Student: The target is a bacterial PAS domain-containing protein, possibly just one domain of it: MPTELMDRSMLAEPGDAVEFITNILQASTEYSIIGKNLDGDILLWNEGAHRLYGYAPEEVVGKANSSILHTPEDIAAGRPQEIMEIALKQGKWEGTFQRVQKSGERFPARVVITPRRDSSGRPVGFLLTWIMHGG

The starting binder is an antibody Fv: VH: EVKLVESGGGLVQPGGSLKLSCATSGFTFSDFYMYWVRQNSEKRLEWVAFIDPVNGNTFYADIVKGRFTISRDNAKNTLYLQMSRLKSEDTAMYYCTRFEKKSNLSTGNFQRIYDWGQGTLVTVSA VL: DIQMTQTTSSLSASLGDRVTISCRASQDVSGLLNWYQQKPDGTVKLLIFYADDLQSGVPSRFSGSGSGTDYSLTISNLEQEDIATYFCQQLQSPLRTFGGGTKLEIL

The two are predicted to dock like this:
Amino acid sequence: MPTELMDRSMLAEPGDAVEFITNILQASTEYSIIGKNLDGDILLWNEGAHRLYGYAPEEVVGKANSSILHTPEDIAAGRPQEIMEIALKQGKWEGTFQRVQKSGERFPARVVITPRRDSSGRPVGFLLTWIMHGG
Amino acid sequence: EVKLVESGGGLVQPGGSLKLSCATSGFTFSDFYMYWVRQNSEKRLEWVAFIDPVNGNTFYADIVKGRFTISRDNAKNTLYLQMSRLKSEDTAMYYCTRFEKKSNLSTGNFQRIYDWGQGTLVTVSA
Amino acid sequence: DIQMTQTTSSLSASLGDRVTISCRASQDVSGLLNWYQQKPDGTVKLLIFYADDLQSGVPSRFSGSGSGTDYSLTISNLEQEDIATYFCQQLQSPLRTFGGGTKLEIL
Repeated sequence: MPTELMDRSMLAEPGDAVEFITNILQASTEYSIIGKNLDGDILLWNEGAHRLYGYAPEEVVGKANSSILHTPEDIAAGRPQEIMEIALKQGKWEGTFQRVQKSGERFPARVVITPRRDSSGRPVGFLLTWIMHGG
Repeated sequence: EVKLVESGGGLVQPGGSLKLSCATSGFTFSDFYMYWVRQNSEKRLEWVAFIDPVNGNTFYADIVKGRFTISRDNAKNTLYLQMSRLKSEDTAMYYCTRFEKKSNLSTGNFQRIYDWGQGTLVTVSA
Repeated sequence: DIQMTQTTSSLSASLGDRVTISCRASQDVSGLLNWYQQKPDGTVKLLIFYADDLQSGVPSRFSGSGSGTDYSLTISNLEQEDIATYFCQQLQSPLRTFGGGTKLEIL
């Protein structure tokens, strides 16, 4: 049996697990947490991401592609694709992007990109987290 | 066989202009990012400009911005570099290069295509 | 611009040696670094992409390593055909600057 990540005694219904995980993600207000598929479509957008970028989840989840967070120069250079490829090959990419807020304001952010995989190990998307470096 | 053939180099006085061409064959030109890279007499390589394959957006090194224009003609499979207000520092061998990633993220199949031409020499001298 | 420094401009070694060529970036390039080989006739080949991935068709005696600002290209079991100049290039910014090159000569 794999190690359980959470206490199943509190998960009587399928919706209980979703609610619990959602509450944990929203409580992580000090971290931007974004889930996306392989095409970059946004599937998950926590309160930390809302605070960092200015988009509410209702504006982006199921409606927007993570390309809206990149500068036009990075898109044109193909840099987001390069980062996703490294993350898949090495299990992670950590580094700095210039990011774009809803207001259009740019800011540097150090992010970690990790692949999401199904039970057979095939990639299905990415998790993007923002890391604040002390300085 | 992939070929990238630069032409249009030569001797030009400071302040002059030249237009470089890169005739390509053996691949689907419209699919590729195209670059100009130059190598000076000290053998230092410098990125000059690139043009994306989709919208034709162009990007330039600061030292050539405003003086050089990269363009592509997908119908003729040809990349161009229009150079104006040339300076002695622009003396270099100019290479046409191509880049494409053929990747399938779902399977992890990543291919890298990097090819360089043989170059065309530009000399800027009084 | 991100400046790329290869402090060793020229290196001499014997056949069969292991040589290491260094490249330093002025800021973190997060593994977005390529290595190129330029033969004496001027032809240029990609050897290593993303710091440590070997390009298809490149001999396994070539390898790359490094992270952050410091990167290395290693050639094990040096062969005559490895006489060339080796350049690093960062991909972290769209400006994609190169190092100054390291010329490798066989004694």

Where do they meet?

Tutor: Mainly along a helical stretch of the target, from about E73 to Q90. It presents small A76 and A77, acidic E82 and E85, nonpolar I86 and L88, and basic K89, with W93 on a nearby strand. Binder residues carry HC or LC for heavy or light chain, and unprefixed residues are the target's. Numbering is sequential along each chain. All structures and binding effects here are predictions, which experiments might contradict.

Student: What happens with HC D52G + HC F110S + LC Y50T?

Tutor: HC D52 only grazes A76, while HC F110 lies against E85, L88 and K89. LC Y50 rests on E82 and I86 and hydrogen-bonds to E85. The variant is predicted to bind more weakly, so the start remains the running best. No reliable bound structure emerges. Removing two aromatic rings plausibly costs contact surface, but the mutations' effects cannot be separated.

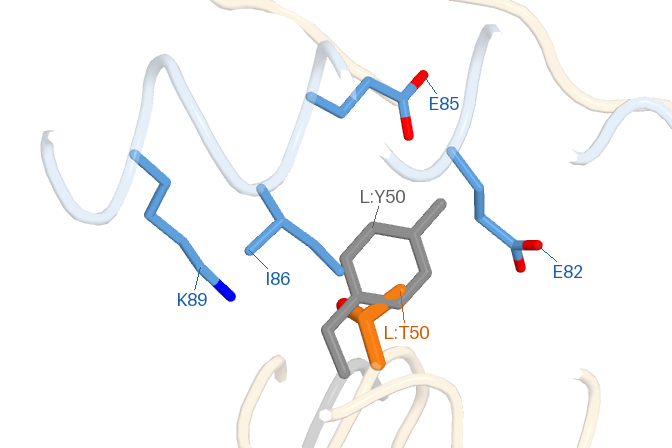
LC Y50T, with the old side chain gray, the new one orange, and target E82, E85, I86 and K89 blue. Throughout, dashed lines are the polar contacts of just the one model drawn; only those that persist from model to model count as bonds in the text.

Student: And HC S103N + LC D28L + LC S30A?

Tutor: HC S103 hydrogen-bonds to E85. In CDR-L1, LC D28 forms a salt bridge with R110, and LC S30 sits against W93 with a backbone hydrogen bond. This combination is predicted to bind much more tightly and becomes the running best. HC N103 keeps the bond to E85, LC L28 has no steady partner, and LC A30 just brushes W93 and its surroundings. Elsewhere, contacts shift: HC N57 gains A76, for example, and LC L32 trades I83 for E82. The interface may settle better overall, but the contacts neither explain so large a gain nor single out a mutation.

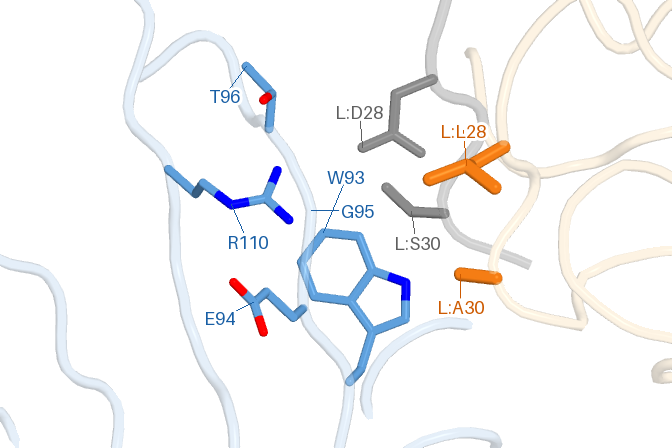
LC S30A and LC D28L beside target W93, E94, G95, T96 and R110.

Student: With those carried forward, what does HC F99L do?

Tutor: HC F99, in CDR-H3, has only glancing contact with A77, G78 and E82. The mutation is predicted to be harmless, with no real gain, and is not kept. Leucine still skims E82, so the ring probably adds little.

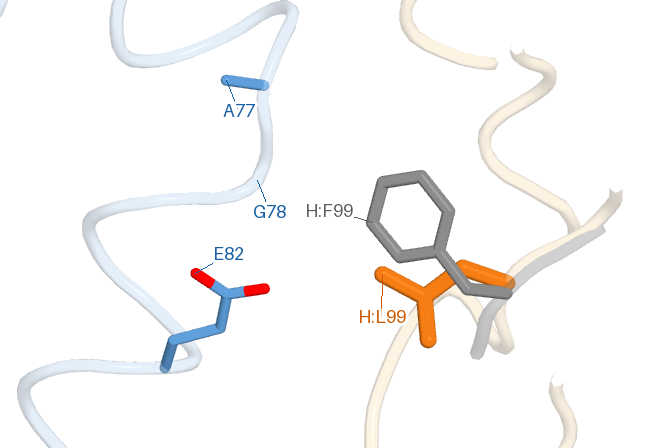
HC F99L near target A77, G78 and E82.

Student: What about LC Y50F?

Tutor: In the running best, this CDR-L2 tyrosine lies across E82, E85 and I86, hydrogen-bonds to E85, and has a backbone hydrogen bond with K89. The change is predicted to be very harmful, and the binder can no longer be placed with confidence. Phenylalanine lacks only the hydroxyl, which suggests that this group's bond to E85 matters greatly.

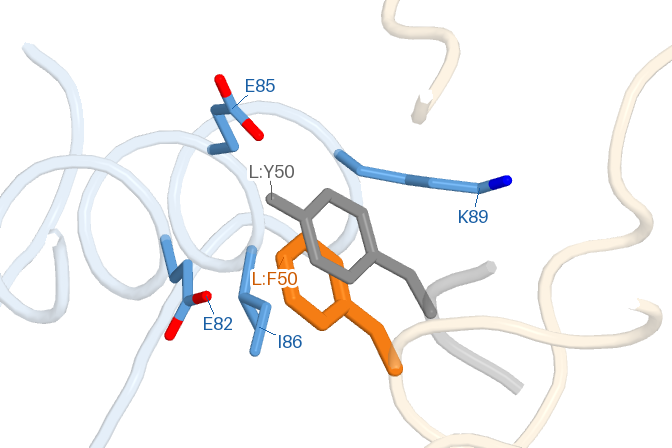
LC Y50F with target E82, E85, I86 and K89.

Student: How does HC I51L + LC L32I + LC L91D fare?

Tutor: HC I51 hardly reaches A76, LC L32 leans on E82 and I86, and LC L91 also meets E82. Predicted binding is far weaker, with no trustworthy structure to inspect. Aspartate beside E82 may be repelled, and isoleucine's branching may fit poorly, though neither is tested alone.

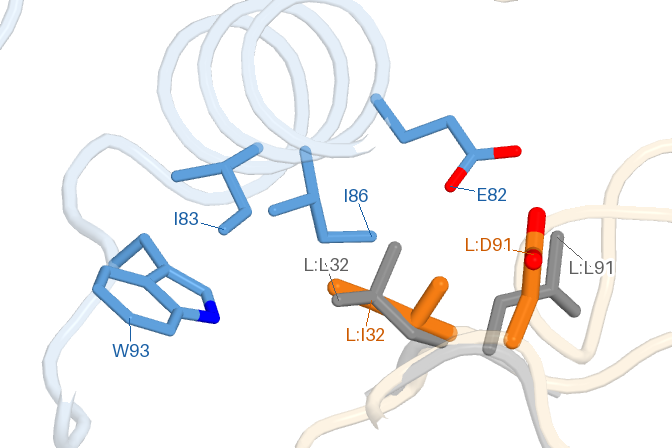
LC L32I and LC L91D, laid onto the earlier design's pose, with target E82, I83, I86 and W93.

Student: And HC F99P + HC F110E + LC Y50M?

Tutor: HC F99 lightly touches A77, G78 and E82, HC F110 covers E85 and L88, and LC Y50 engages E82, E85, I86 and K89. Together the mutations are predicted to be severely harmful, and the new contacts are uncertain. Methionine cannot replace the tyrosine hydroxyl, glutamate brings negative charge toward E85, and proline may distort CDR-H3. Any of these could contribute.

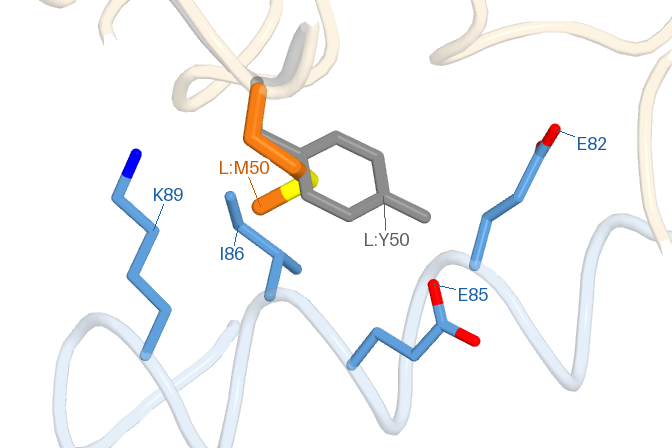
LC Y50M, laid onto the earlier design's pose, with target E82, E85, I86 and K89.

Student: What comes of HC N57D + HC L105I + LC A30T?

Tutor: HC N57 rests on A76, and HC L105 nestles among L38, M84, E85, L88 and F126. LC A30 is loosely beside I86, Q90, W93 and E94. This variant is predicted to bind more weakly. LC T30 gains a hydrogen bond to W93, but LC Q92 loses its own. HC D57 merely brushes P72, and HC I105 retains only L38 and L88. A poorer fit in that nonpolar patch is one possible cause among the three changes.

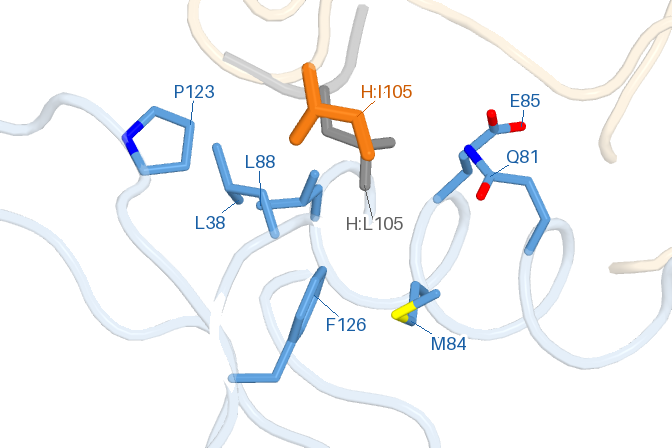
HC L105I among target residues including L38, M84, E85, L88 and F126.

Student: What does HC F110W do?

Tutor: The phenylalanine, in CDR-H3, lies against E85 and L88. Predicted binding is about the same, so the running best stands. Tryptophan covers the same residues, while HC N103 loses its hydrogen bond to E85. There seems to be room for a larger ring, but no net benefit.

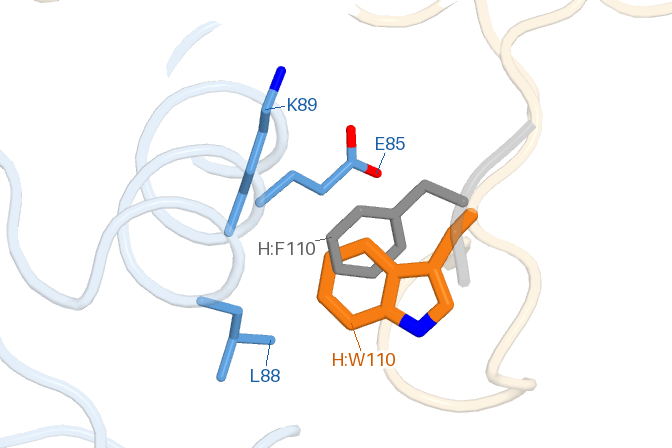
HC F110W beside target E85, L88 and K89.

Student: How about HC R112M?

Tutor: This CDR-H3 arginine forms salt bridges with E82 and E85. Replacing it is predicted to be harmful. Methionine finds no lasting contact, and HC Y33 and HC N57 lose their contacts with G78 and A76, respectively. HC K101 picks up a salt bridge to E85, apparently without making up the loss. The acidic pair seems to favor a positive charge at this position.

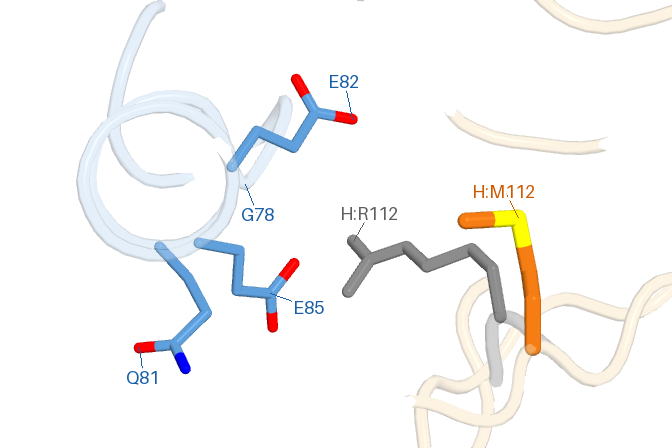
HC R112M with target G78, Q81, E82 and E85.

Student: And LC Y50D?

Tutor: The tyrosine spans E82, E85 and I86, with hydrogen bonds to E85 and K89. With aspartate, the binder is predicted to bind far more weakly and has no dependable placement. A short acid probably cannot reproduce the tyrosine's reach or donate its hydrogen bond, and the nearby glutamates may repel it.

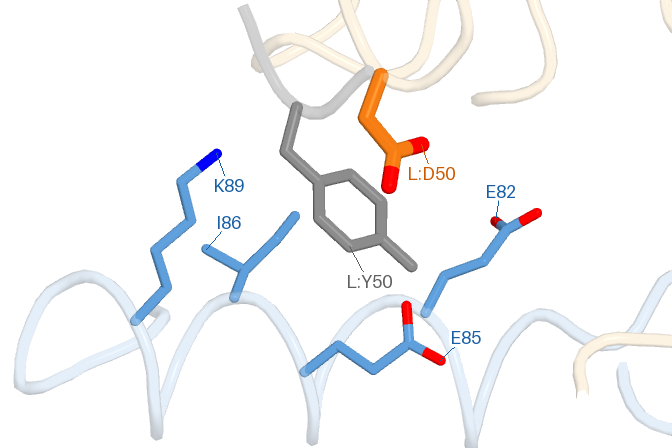
LC Y50D near target E82, E85, I86 and K89.

Student: What happens with HC K101F?

Tutor: This CDR-H3 lysine forms a salt bridge with E82 in the starting design, but in the running best it only grazes Q81. The mutation is predicted to be very helpful, and this variant becomes the running best. The ring settles against G78, Q81 and E82. Glycine has no side chain, so it likely leaves a surface that a flat ring can cover. Among other shifts, HC D52 gains I75 and LC Q92 bonds to the backbone of E94, while HC L105 loses F126 and LC Y50 loses E82.

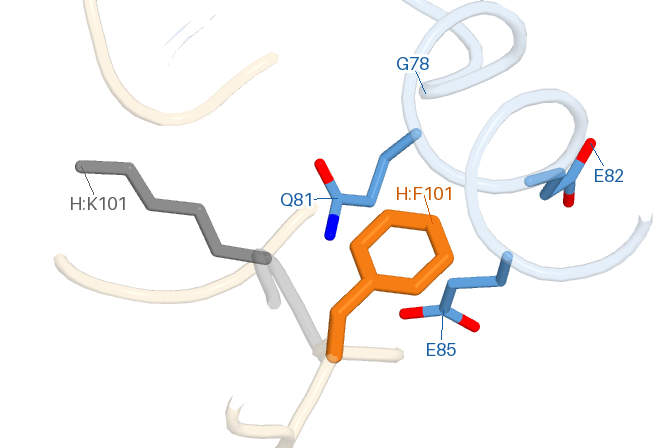
HC K101F, with the old binder laid onto the new pose, beside target G78, Q81, E82 and E85.

Student: On that background, what does HC F50K do?

Tutor: HC F50, in CDR-H2, covers A76 and A77. Much weaker binding is predicted, and the bound arrangement is unresolved. The alanines offer lysine no charge partner, so burying it there would probably be costly.

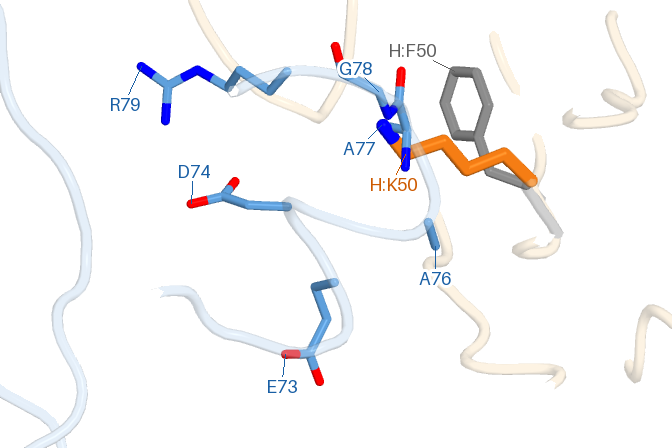
HC F50K, laid onto the earlier design's pose, with target residues including E73, A76, A77 and R79.

Student: What about HC F99Y + HC F101N + LC L91R?

Tutor: HC F99 skims A77, HC F101 lies over G78, Q81 and E82, and LC L91 now only brushes R79 and E82. The set is predicted to be highly harmful and yields no convincing complex. Losing the HC F101 ring is a plausible cause, but arginine near R79 or the added hydroxyl could also interfere.

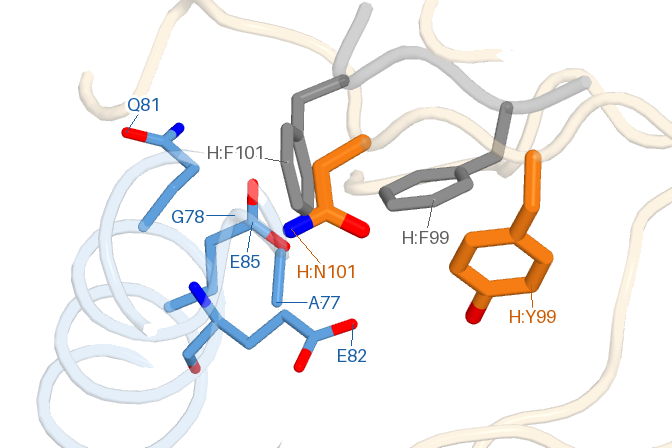
HC F101N and HC F99Y with target A77, G78, Q81, E82 and E85.

Student: And HC F50L?

Tutor: Again, the original ring sits on A76 and A77. This mutation is predicted to be harmless but no improvement, leaving the running best unchanged. Leucine keeps the contact with A77, which LC R96 now also meets. Set beside the lysine result, this suggests that nonpolar character matters more here than aromaticity.

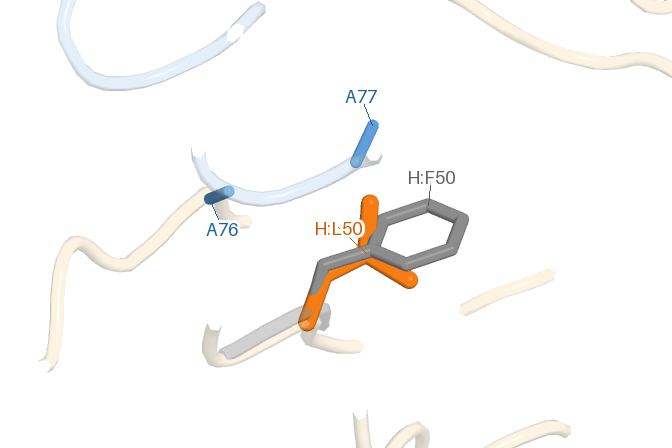
HC F50L beside target A76 and A77.

Student: Which design is best overall?

Tutor: The one carrying HC K101F + HC S103N + LC D28L + LC S30A, which is predicted to bind far more tightly than the start and has a confidently modelled interface: VH: EVKLVESGGGLVQPGGSLKLSCATSGFTFSDFYMYWVRQNSEKRLEWVAFIDPVNGNTFYADIVKGRFTISRDNAKNTLYLQMSRLKSEDTAMYYCTRFEFKNNLSTGNFQRIYDWGQGTLVTVSA VL: DIQMTQTTSSLSASLGDRVTISCRASQLVAGLLNWYQQKPDGTVKLLIFYADDLQSGVPSRFSGSGSGTDYSLTISNLEQEDIATYFCQQLQSPLRTFGGGTKLEIL

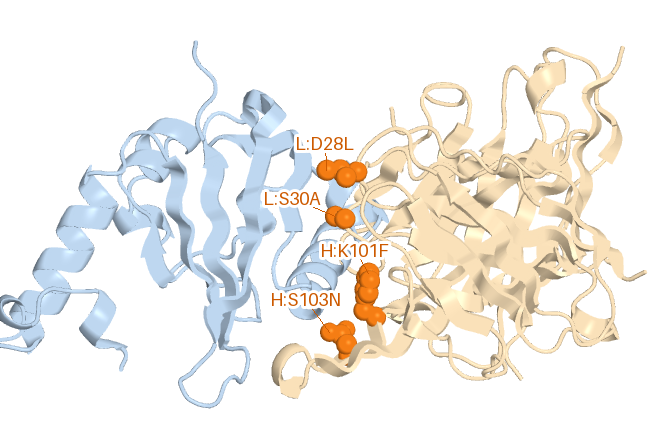
The whole final complex, with the target pale blue, the binder pale orange, and side chains that differ from the start as orange spheres.

Student: So what does this target want from a binder?

Tutor: The predictions favor polar partners for E82 and E85, surrounded by nonpolar contact. Single mutations support tyrosine at LC 50, arginine at HC 112, phenylalanine at HC 101, and phenylalanine or leucine at HC 50. Either phenylalanine or tryptophan serves at HC 110, and HC 99 tolerates leucine.

Leucine at HC 105 and the trio of HC N103, LC L28 and LC A30 are favored only through combined changes. In the final model, LC R96 also pairs with E82, LC D52 and LC D53 pair with K89, and LC Q92 bonds to W93, though no variant tests these.

The predictions argue against losing the LC Y50 hydroxyl, removing the HC R112 charge, or placing lysine against A76 and A77. More tentatively, they disfavor new acids beside E82 and E85, and either charge at LC 91.